Interviewer: The target is an archaeal TRAM domain-containing protein: MKVSDYYDIPIYSDKGYYVGKVRDVVLDLEEGKVLGLGFGEKEGKITTVPYENVMAIGDIILVQSRRASD

The starting antibody Fv is: VH: QVQLPESGPRLVKPSETLSLTCSVSGESINNKYSIWTWIRQHPGKGLEWIGNIYANGITKYSPSLKTRLTISIDTSKNQFYLRLNSATAADTAVYYCARHTTSYDEKKKKQGVDEVWGQGTTVTVSS VL: DIVMTQSPLSLPVTPGEPASISCRSSQSVLNSPIPIPLDWYLQKPGQSPQLLIYLDSNRASGVPDRFSGSGSGTYFTLKISRVEAEDVGVYYCMQVLNGLWTFGQGTKVEIK

Co-folded model of the target and the binder:
């Protein structure tokens, strides 16, 4: 899956409410992994969903507010 | 008009599997914006969430039921199912299926939310 | 896990008077980028539950404007500006956290 494949996919919450669209992908270049998906900006700081909160990726991205366990 | 009738045996013996079907009419169950939900209500008590299945097949279950619970979907029959193993008297309740759907209008920046519930079916677990 | 606590559990009302129901969540994520909204449901006598208020304060389709929701963090309120006889039933708050849906214990509204 390419980083560009994430862009503009709509994000919905685990109750089905619209969260936003993917605008950015936050990467850990040293580990080669996705840390989060950016969907907006607030006070100069991108608003992100941690990638661990992603439940599914397809025509929409389904997220939860927190991981079920830590 | 979307309708969600629940069906299945009204009486289940202890230790047997409680199995229910939610039949979806008036729309396709294969809708990426929809959440398909089971909720129950014990006699004289409040609402208890059982679990969800999302259009992509992902499930989420109540922790208290998770070890006995399976929710599944059959898009060709336009149905989703509840299966609760090892039933006990504590599983006696009215069981509802429900569907939550959201649309988002980008021009107006506004969500439309729609939720439909079945009429409920009473299941009694008793010898 | 969330615990949703409603108050009062029983609310006798006189038609035409205001009514208020509170809901407290045991957890809050004030800085969460993912919304953690509170929804309100009404179950009228002999009927299935129906969504009344979603995303804290938005009325569901067909819900009269005498119903309003407010609150944030851990404390939320449903208000009925003027109760009507058709408003009797059990009101539930509901919140989703970590993929888990949790209802409050319910508030029974009845005509006194």
């Amino acid at each position: 899956m390419k980083v560009s494949d994430y862009y503009d996919i709509p994000i919905y919450s685990d109750k089905g409410y619209y969260v936003g669209k993917v605008r950015d992908v936050v990467l850990d270049l040293e580990e080669g992994k996705v840390l989060g998906l950016g969907f907006g900006e607030k006070e100069g700081k991108i608003t992100t969903v941690p990638y661990e909160n992603v439940m599914a990726i397809g025509d929409i991205i389904l997220v939860q507010s927190r991981r079920a366990s830590d | 008009q979307v309708q969600l009738p629940e069906s299945g045996p009204r009486l289940v013996k202890p230790s047997e599997t409680l199995s229910l079907t939610c039949s979806v009419s008036g729309e396709s169950i294969n809708n990426k914006y929809s959440i398909w939900t089971w909720i129950r209500q014990h006699p004289g008590k409040g609402l208890e969430w059982i679990g969800n299945i999302y259009a992509n097949g992902i499930t989420k279950y109540s922790p208290s039921l998770k070890t006995r619970l399976t929710i599944s979907i059959d898009t060709s029959k336009n149905q989703f199912y509840l299966r609760l193993n090892s039933a006990t008297a504590a599983d006696t309740a009215v069981y509802y299926c429900a569907r939550h759907t959201t649309s988002y209008d980008e021009k107006k920046k506004k969500q439309g939310v729609d939720e439909v519930w079945g009429q409920g079916t009473t299941v009694t677990v008793s010898s | 896990d969330i615990v949703m606590t409603q108050s009062p559990l029983s609310l006798p009302v006189t038609p035409g008077e205001p009514a208020s129901i509170s809901c407290r969540s045991s957890q809050s994520v004030l800085n969460s980028p993912i919304p953690i909204p509170l929804d309100w449901y009404l179950q009228k006598p002999g009927q299935s539950p129906q969504l009344l208020i979603y995303l804290d304060s938005n009325r569901a389709s067909g819900v009269p404007d005498r119903f309003s929701g407010s609150g944030s963090g851990t404390y939320f309120t449903l208000k009925i500006s003027r109760v009507e006889a058709e408003d009797v039933g059990v009101y539930y708050c509901m919140q989703v956290l970590n993929g888990l849906w949790t209802f409050g214990q319910g508030t029974k509204v009845e005509i006194k």

Designer: Every structure and binding verdict here comes from computation rather than experiment.

Interviewer: Numbering sequentially along the heavy chain (HC) and light chain (LC), how would you categorise LC G99S?

Designer: As affinity-enhancing in the prediction, so it is kept. In CDR-L3, glycine hydrogen-bonds to target Asp14 through its backbone alone. Serine preserves that bond and adds a hydroxyl that also bonds to the carboxylate, which probably explains the gain.

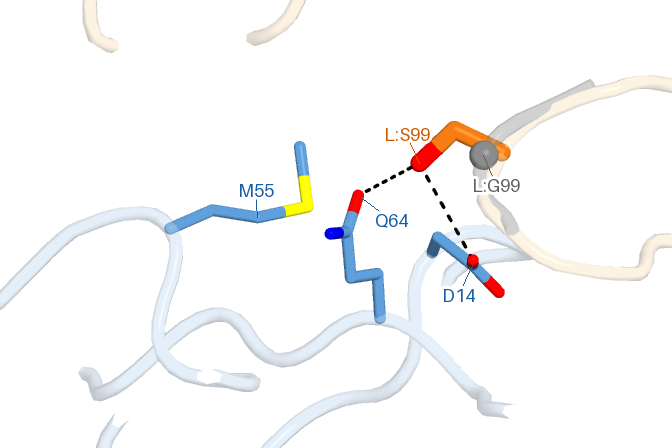
LC G99S near target Asp14, Met55 and Gln64, with the old side chain gray, the new one orange and target residues blue. The close-ups each come from a single predicted structure, whose polar contacts are dashed; some don't hold up in repeat predictions, and the text doesn't count them.

Interviewer: What is the expected effect of LC L30V with LC I36Q?

Designer: Essentially none, so neither stays. In CDR-L1, position 30 has no lasting target contact either way. Glutamine gives up the contact LC Ile36 makes with target Ser65, which suggests that contact matters little.

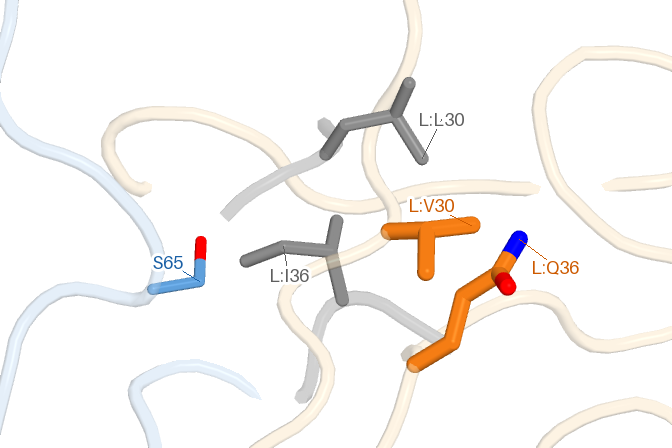
LC I36Q and LC L30V, with target Ser65.

Interviewer: Where does HC I35V with HC T102N stand against the best design so far?

Designer: Ahead in predicted binding, and both carry forward. Valine in CDR-H1 still meets target Lys15. Asparagine in CDR-H3, like threonine, lies against target Tyr12 and bonds to the Gly16 backbone. These unchanged contacts don't explain the gain or single out either swap.

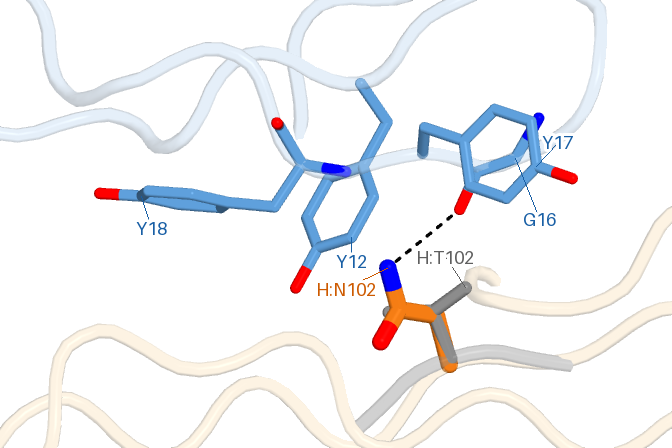
HC T102N with target Tyr12, Gly16, Tyr17 and Tyr18.

Interviewer: How would you classify HC Y104F?

Designer: As affinity-neutral in the model, so tyrosine stays. Either ring rests against target Tyr18 from CDR-H3, so the hydroxyl appears dispensable.

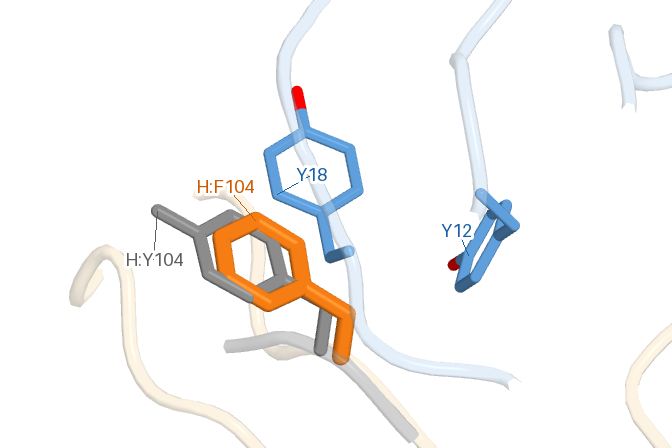
HC Y104F with target Tyr12 and Tyr18.

Interviewer: What should LC N31D do to binding?

Designer: No real change is expected, and it is set aside. The CDR-L1 asparagine only grazes target Ala68, and the aspartate finds no stable partner for its charge in this model.

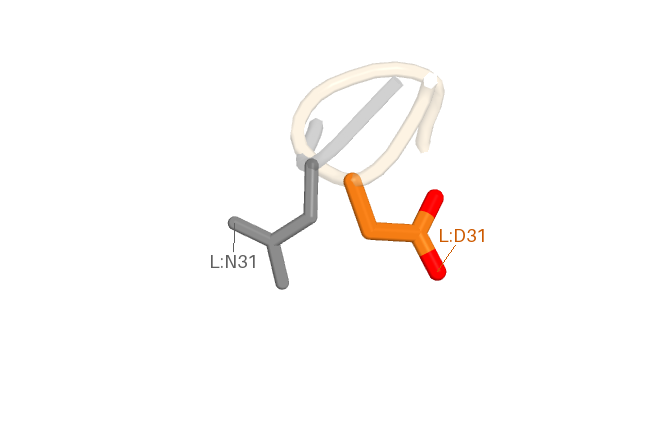
LC N31D, with no target residue near enough to draw.

Interviewer: Where does LC S32Q place?

Designer: Level in predicted binding, so serine remains. This CDR-L1 serine hydrogen-bonds to the backbone of target Arg66, whereas the longer glutamine just brushes Arg67. That bond seems to contribute little here.

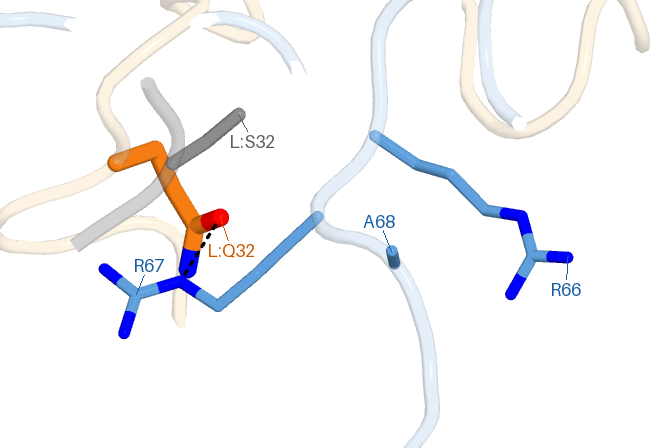
LC S32Q with target Arg66, Arg67 and Ala68.

Interviewer: Which category fits LC N31D together with LC L38V?

Designer: Predicted affinity-enhancing, and this becomes the best design so far. Where asparagine only grazed target Ala68, aspartate now sits against it, forms a salt bridge with Arg67 and bonds to the Ser69 backbone. LC Ser28 and Val29 also engage target Arg67.

Position 38 has no lasting target contact with either side chain. Since N31D alone made no difference, the smaller valine may let CDR-L1 settle where the charge is useful, though L38V is not tested alone.

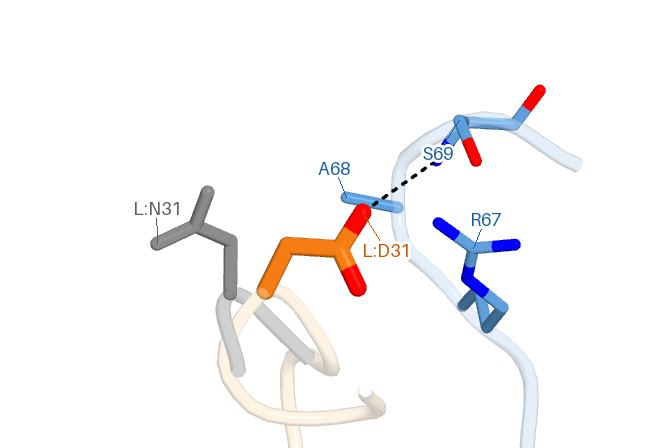
LC N31D with target Arg67, Ala68 and Ser69.

Interviewer: What do you expect from HC I58D with LC I36M?

Designer: Weaker predicted binding, so both are dropped. HC Ile58 in CDR-H2 lies against target Met55, a nonpolar partner poorly suited to aspartate, which scarcely reaches it. LC Met36 keeps the contact with target Ser65, but LC residues 27 to 29 lose Arg67. Either swap could be responsible.

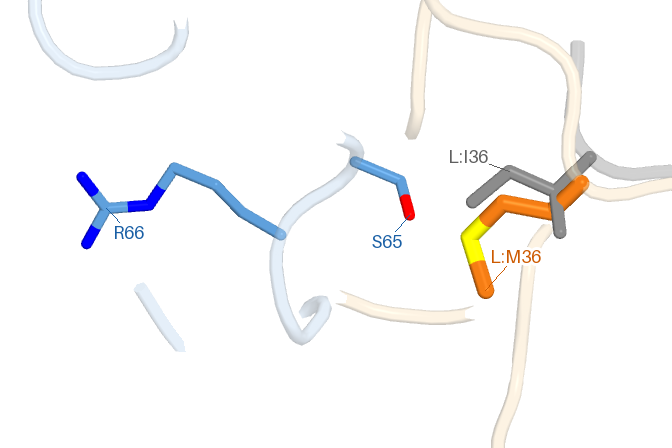
LC I36M with target Ser65 and Arg66.

Interviewer: How does LC S28N compare with the best design so far?

Designer: The prediction puts it level, and serine stays. The backbone hydrogen bond to target Arg67 fades to a glancing contact, so that bond by itself looks expendable.

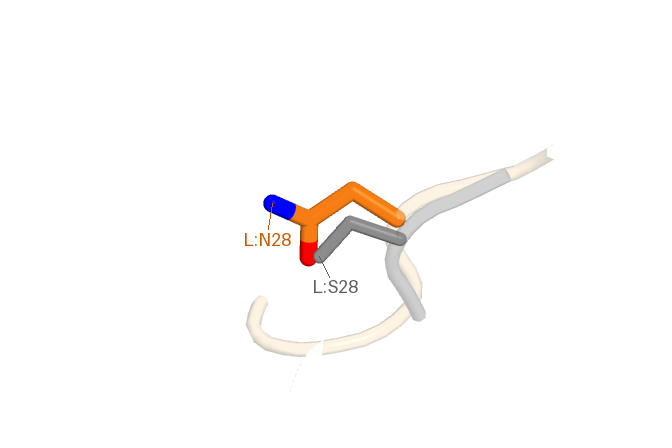
LC S28N, with no target residue close enough to show.

Interviewer: How would you categorise HC Y104P with LC D31L?

Designer: As affinity-reducing in the model, so neither is kept. Proline retains target Tyr18 and adds Tyr12. Leucine cannot reproduce the aspartate's salt bridge to target Arg67 or its bond to Ser69, and neighbouring CDR-L1 contacts go too. That is the likelier cause, although proline may also strain CDR-H3.

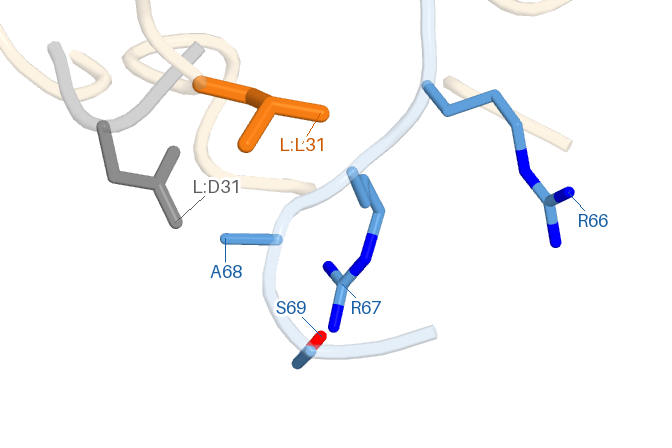
LC D31L with target Arg66, Arg67, Ala68 and Ser69.

Interviewer: What is the expected effect of LC L55I with LC V96H?

Designer: Binding is expected to diminish, and both are discarded. Isoleucine in CDR-L2 still meets target Tyr17. In CDR-L3, histidine keeps valine's contact with target Lys15 and reaches Tyr17, but the backbone bond to Ser65 passes to LC Leu97. LC residues 27 to 29 let go of target Arg67, perhaps because the larger ring shifts the loops.

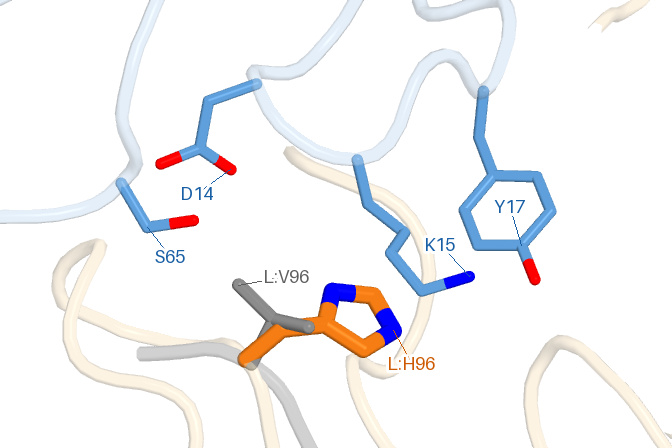
LC V96H with target Asp14, Lys15, Tyr17 and Ser65.

Interviewer: Where does HC Y33K with HC E106T stand?

Designer: Level, by prediction, so neither is adopted. Lysine in CDR-H1 meets target Tyr12 and Ile60 as tyrosine does, plausibly through its long carbon chain. Threonine in CDR-H3 forfeits the salt bridge to target Lys21, which seems nonessential unless the swaps offset each other.

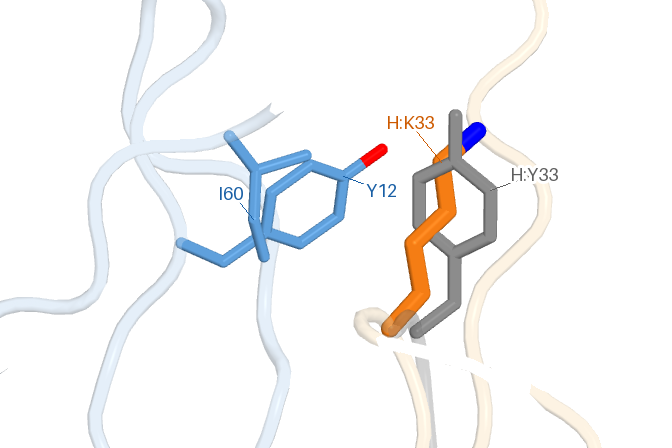
HC Y33K with target Tyr12 and Ile60.

Interviewer: How would you classify LC D39W with LC N98Y?

Designer: As strongly affinity-reducing in the prediction, and both are rejected. LC Asp39 in CDR-L1 forms a salt bridge with target Lys15 and a hydrogen bond with Tyr17. Tryptophan touches both but supplies neither bond, and HC His100 and Val113 lose target Tyr17. LC Tyr98 in CDR-L3 keeps backbone bonding to target Ser65, loses Gln64, and reaches Arg66 and Arg67. I suspect the missing charge, though the swaps aren't separated.

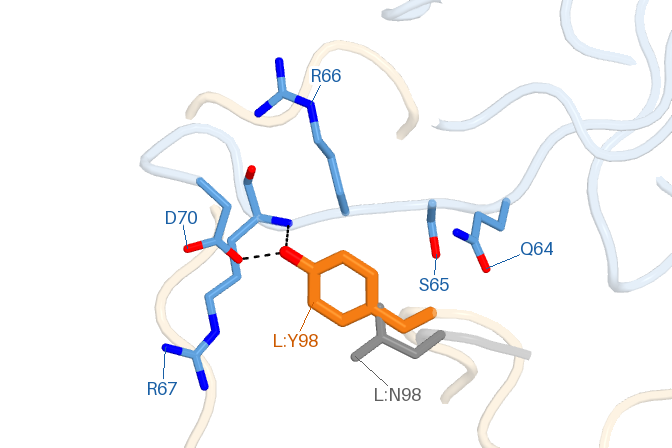
LC N98Y with target Gln64, Ser65, Arg66, Arg67 and Asp70.

Interviewer: What should HC V35I with LC S99G do?

Designer: They are expected to weaken binding, so neither reversal is kept. Isoleucine sits more firmly against target Lys15, which valine by now only skims. Glycine loses serine's side-chain bonds to target Asp14 and Gln64, consistent with serine's advantage in the first step.

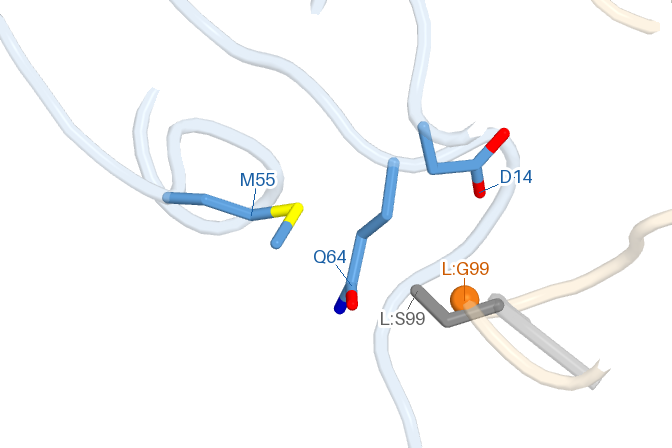
LC S99G with target Asp14, Met55 and Gln64.

Interviewer: How does HC Y104W with LC P33I compare?

Designer: It falls behind in predicted binding and is dropped. Tryptophan still meets target Tyr18, but HC Glu106 loses its bridge to target Lys21. LC Ile33 trades proline's contact with target Pro50 for Val49, Val63 and Ser65, while LC Ser28 and Val29 lose target Arg67. Proline may help shape CDR-L1, but either swap could contribute.

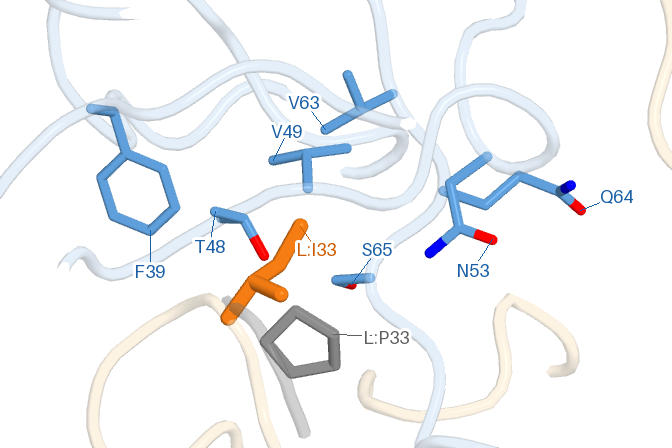
LC P33I with target residues including Val49, Val63 and Ser65.

Interviewer: Which category fits HC Q111G with LC V29L?

Designer: Strongly affinity-reducing, as modelled, so both are discarded. HC Gln111 in CDR-H3 lies against target Tyr18 and bonds to its backbone, and glycine does neither. LC Leu29 loses valine's contact with target Arg67. HC Asn102 also loses its bond to target Gly16, and HC Lys32 its bridge to target Asp59, so added flexibility may unsettle the heavy chain's wider fit.

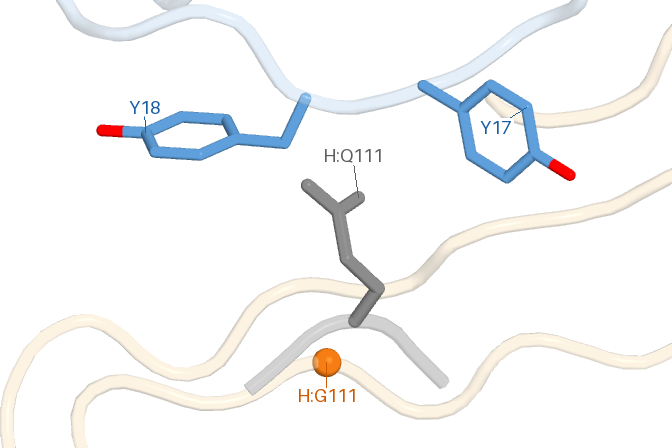
HC Q111G with target Tyr17 and Tyr18.

Interviewer: What do you expect from HC V35L with LC D39G?

Designer: Much weaker predicted binding, and neither stays. Leucine makes firmer contact with target Lys15, but glycine abandons the aspartate's bonds to both Lys15 and Tyr17. Bulky and tiny replacements for LC Asp39 now both accompany large drops. That points to the carboxylate, though each comes with another swap.

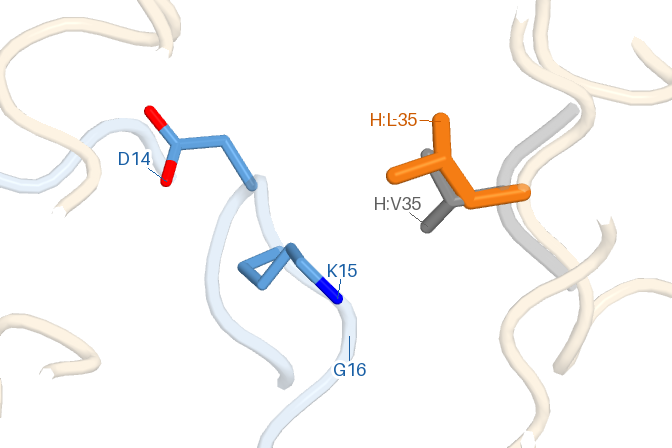
HC V35L with target Asp14, Lys15 and Gly16.

Interviewer: Where does HC Y104L stand?

Designer: Level in predicted binding, so tyrosine is retained. Leucine also rests against target Tyr18, suggesting this contact needs no aromatic ring.

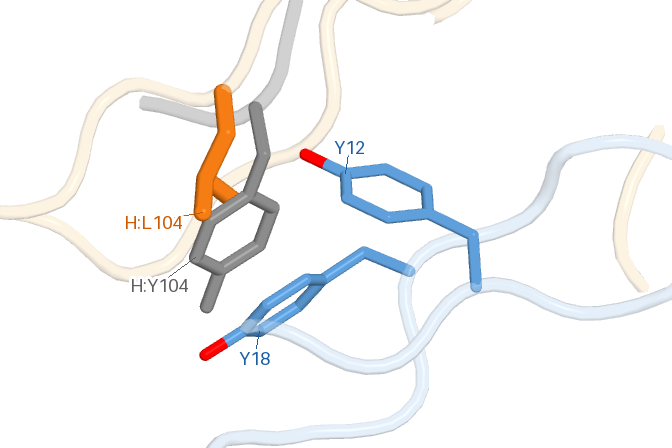
HC Y104L with target Tyr12 and Tyr18.

Interviewer: Which design is best overall?

Designer: The one carrying HC I35V and T102N with LC N31D, L38V and G99S. It is predicted to bind far better than the start, with a confidently modelled interface.

Its sequence is: VH: QVQLPESGPRLVKPSETLSLTCSVSGESINNKYSVWTWIRQHPGKGLEWIGNIYANGITKYSPSLKTRLTISIDTSKNQFYLRLNSATAADTAVYYCARHTNSYDEKKKKQGVDEVWGQGTTVTVSS VL: DIVMTQSPLSLPVTPGEPASISCRSSQSVLDSPIPIPVDWYLQKPGQSPQLLIYLDSNRASGVPDRFSGSGSGTYFTLKISRVEAEDVGVYYCMQVLNSLWTFGQGTKVEIK

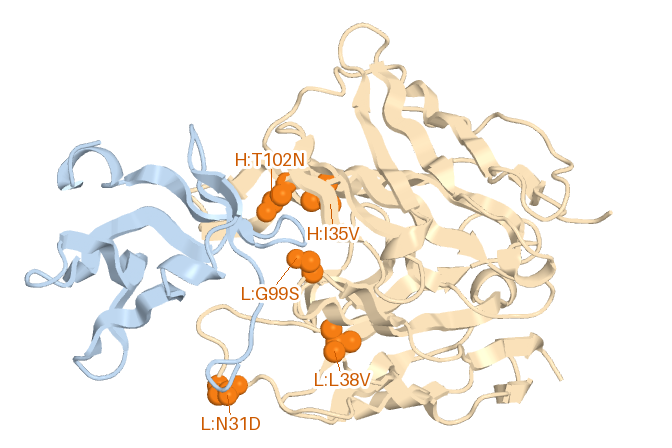
The final complex, with the target pale blue, the binder pale orange and side chains that differ from the start as orange spheres.

Interviewer: What does this target want from a binder?

Designer: The predictions favor a close, polar fit around the target's Asp14 to Tyr18 loop. Target Lys15 pairs with acidic LC Asp39 and HC Glu115, while Tyr17 lies against nonpolar LC Leu55 and HC Val113. Target Asp14 suits a small hydroxyl at LC 99, the one gain traced to a single swap. Hydrogen-bonding side chains, HC Asn102 and Gln111, hold that loop's backbone.

At the target's tail, the models favor LC Asp31 facing Arg67, provided it comes with LC Val38. HC 104 accepts tyrosine, phenylalanine or leucine. Judging from paired swaps, avoid removing the acids at LC 39 and 31, placing glycine at HC 111, charging HC 58 beside target Met55, enlarging LC 96 or replacing LC Pro33.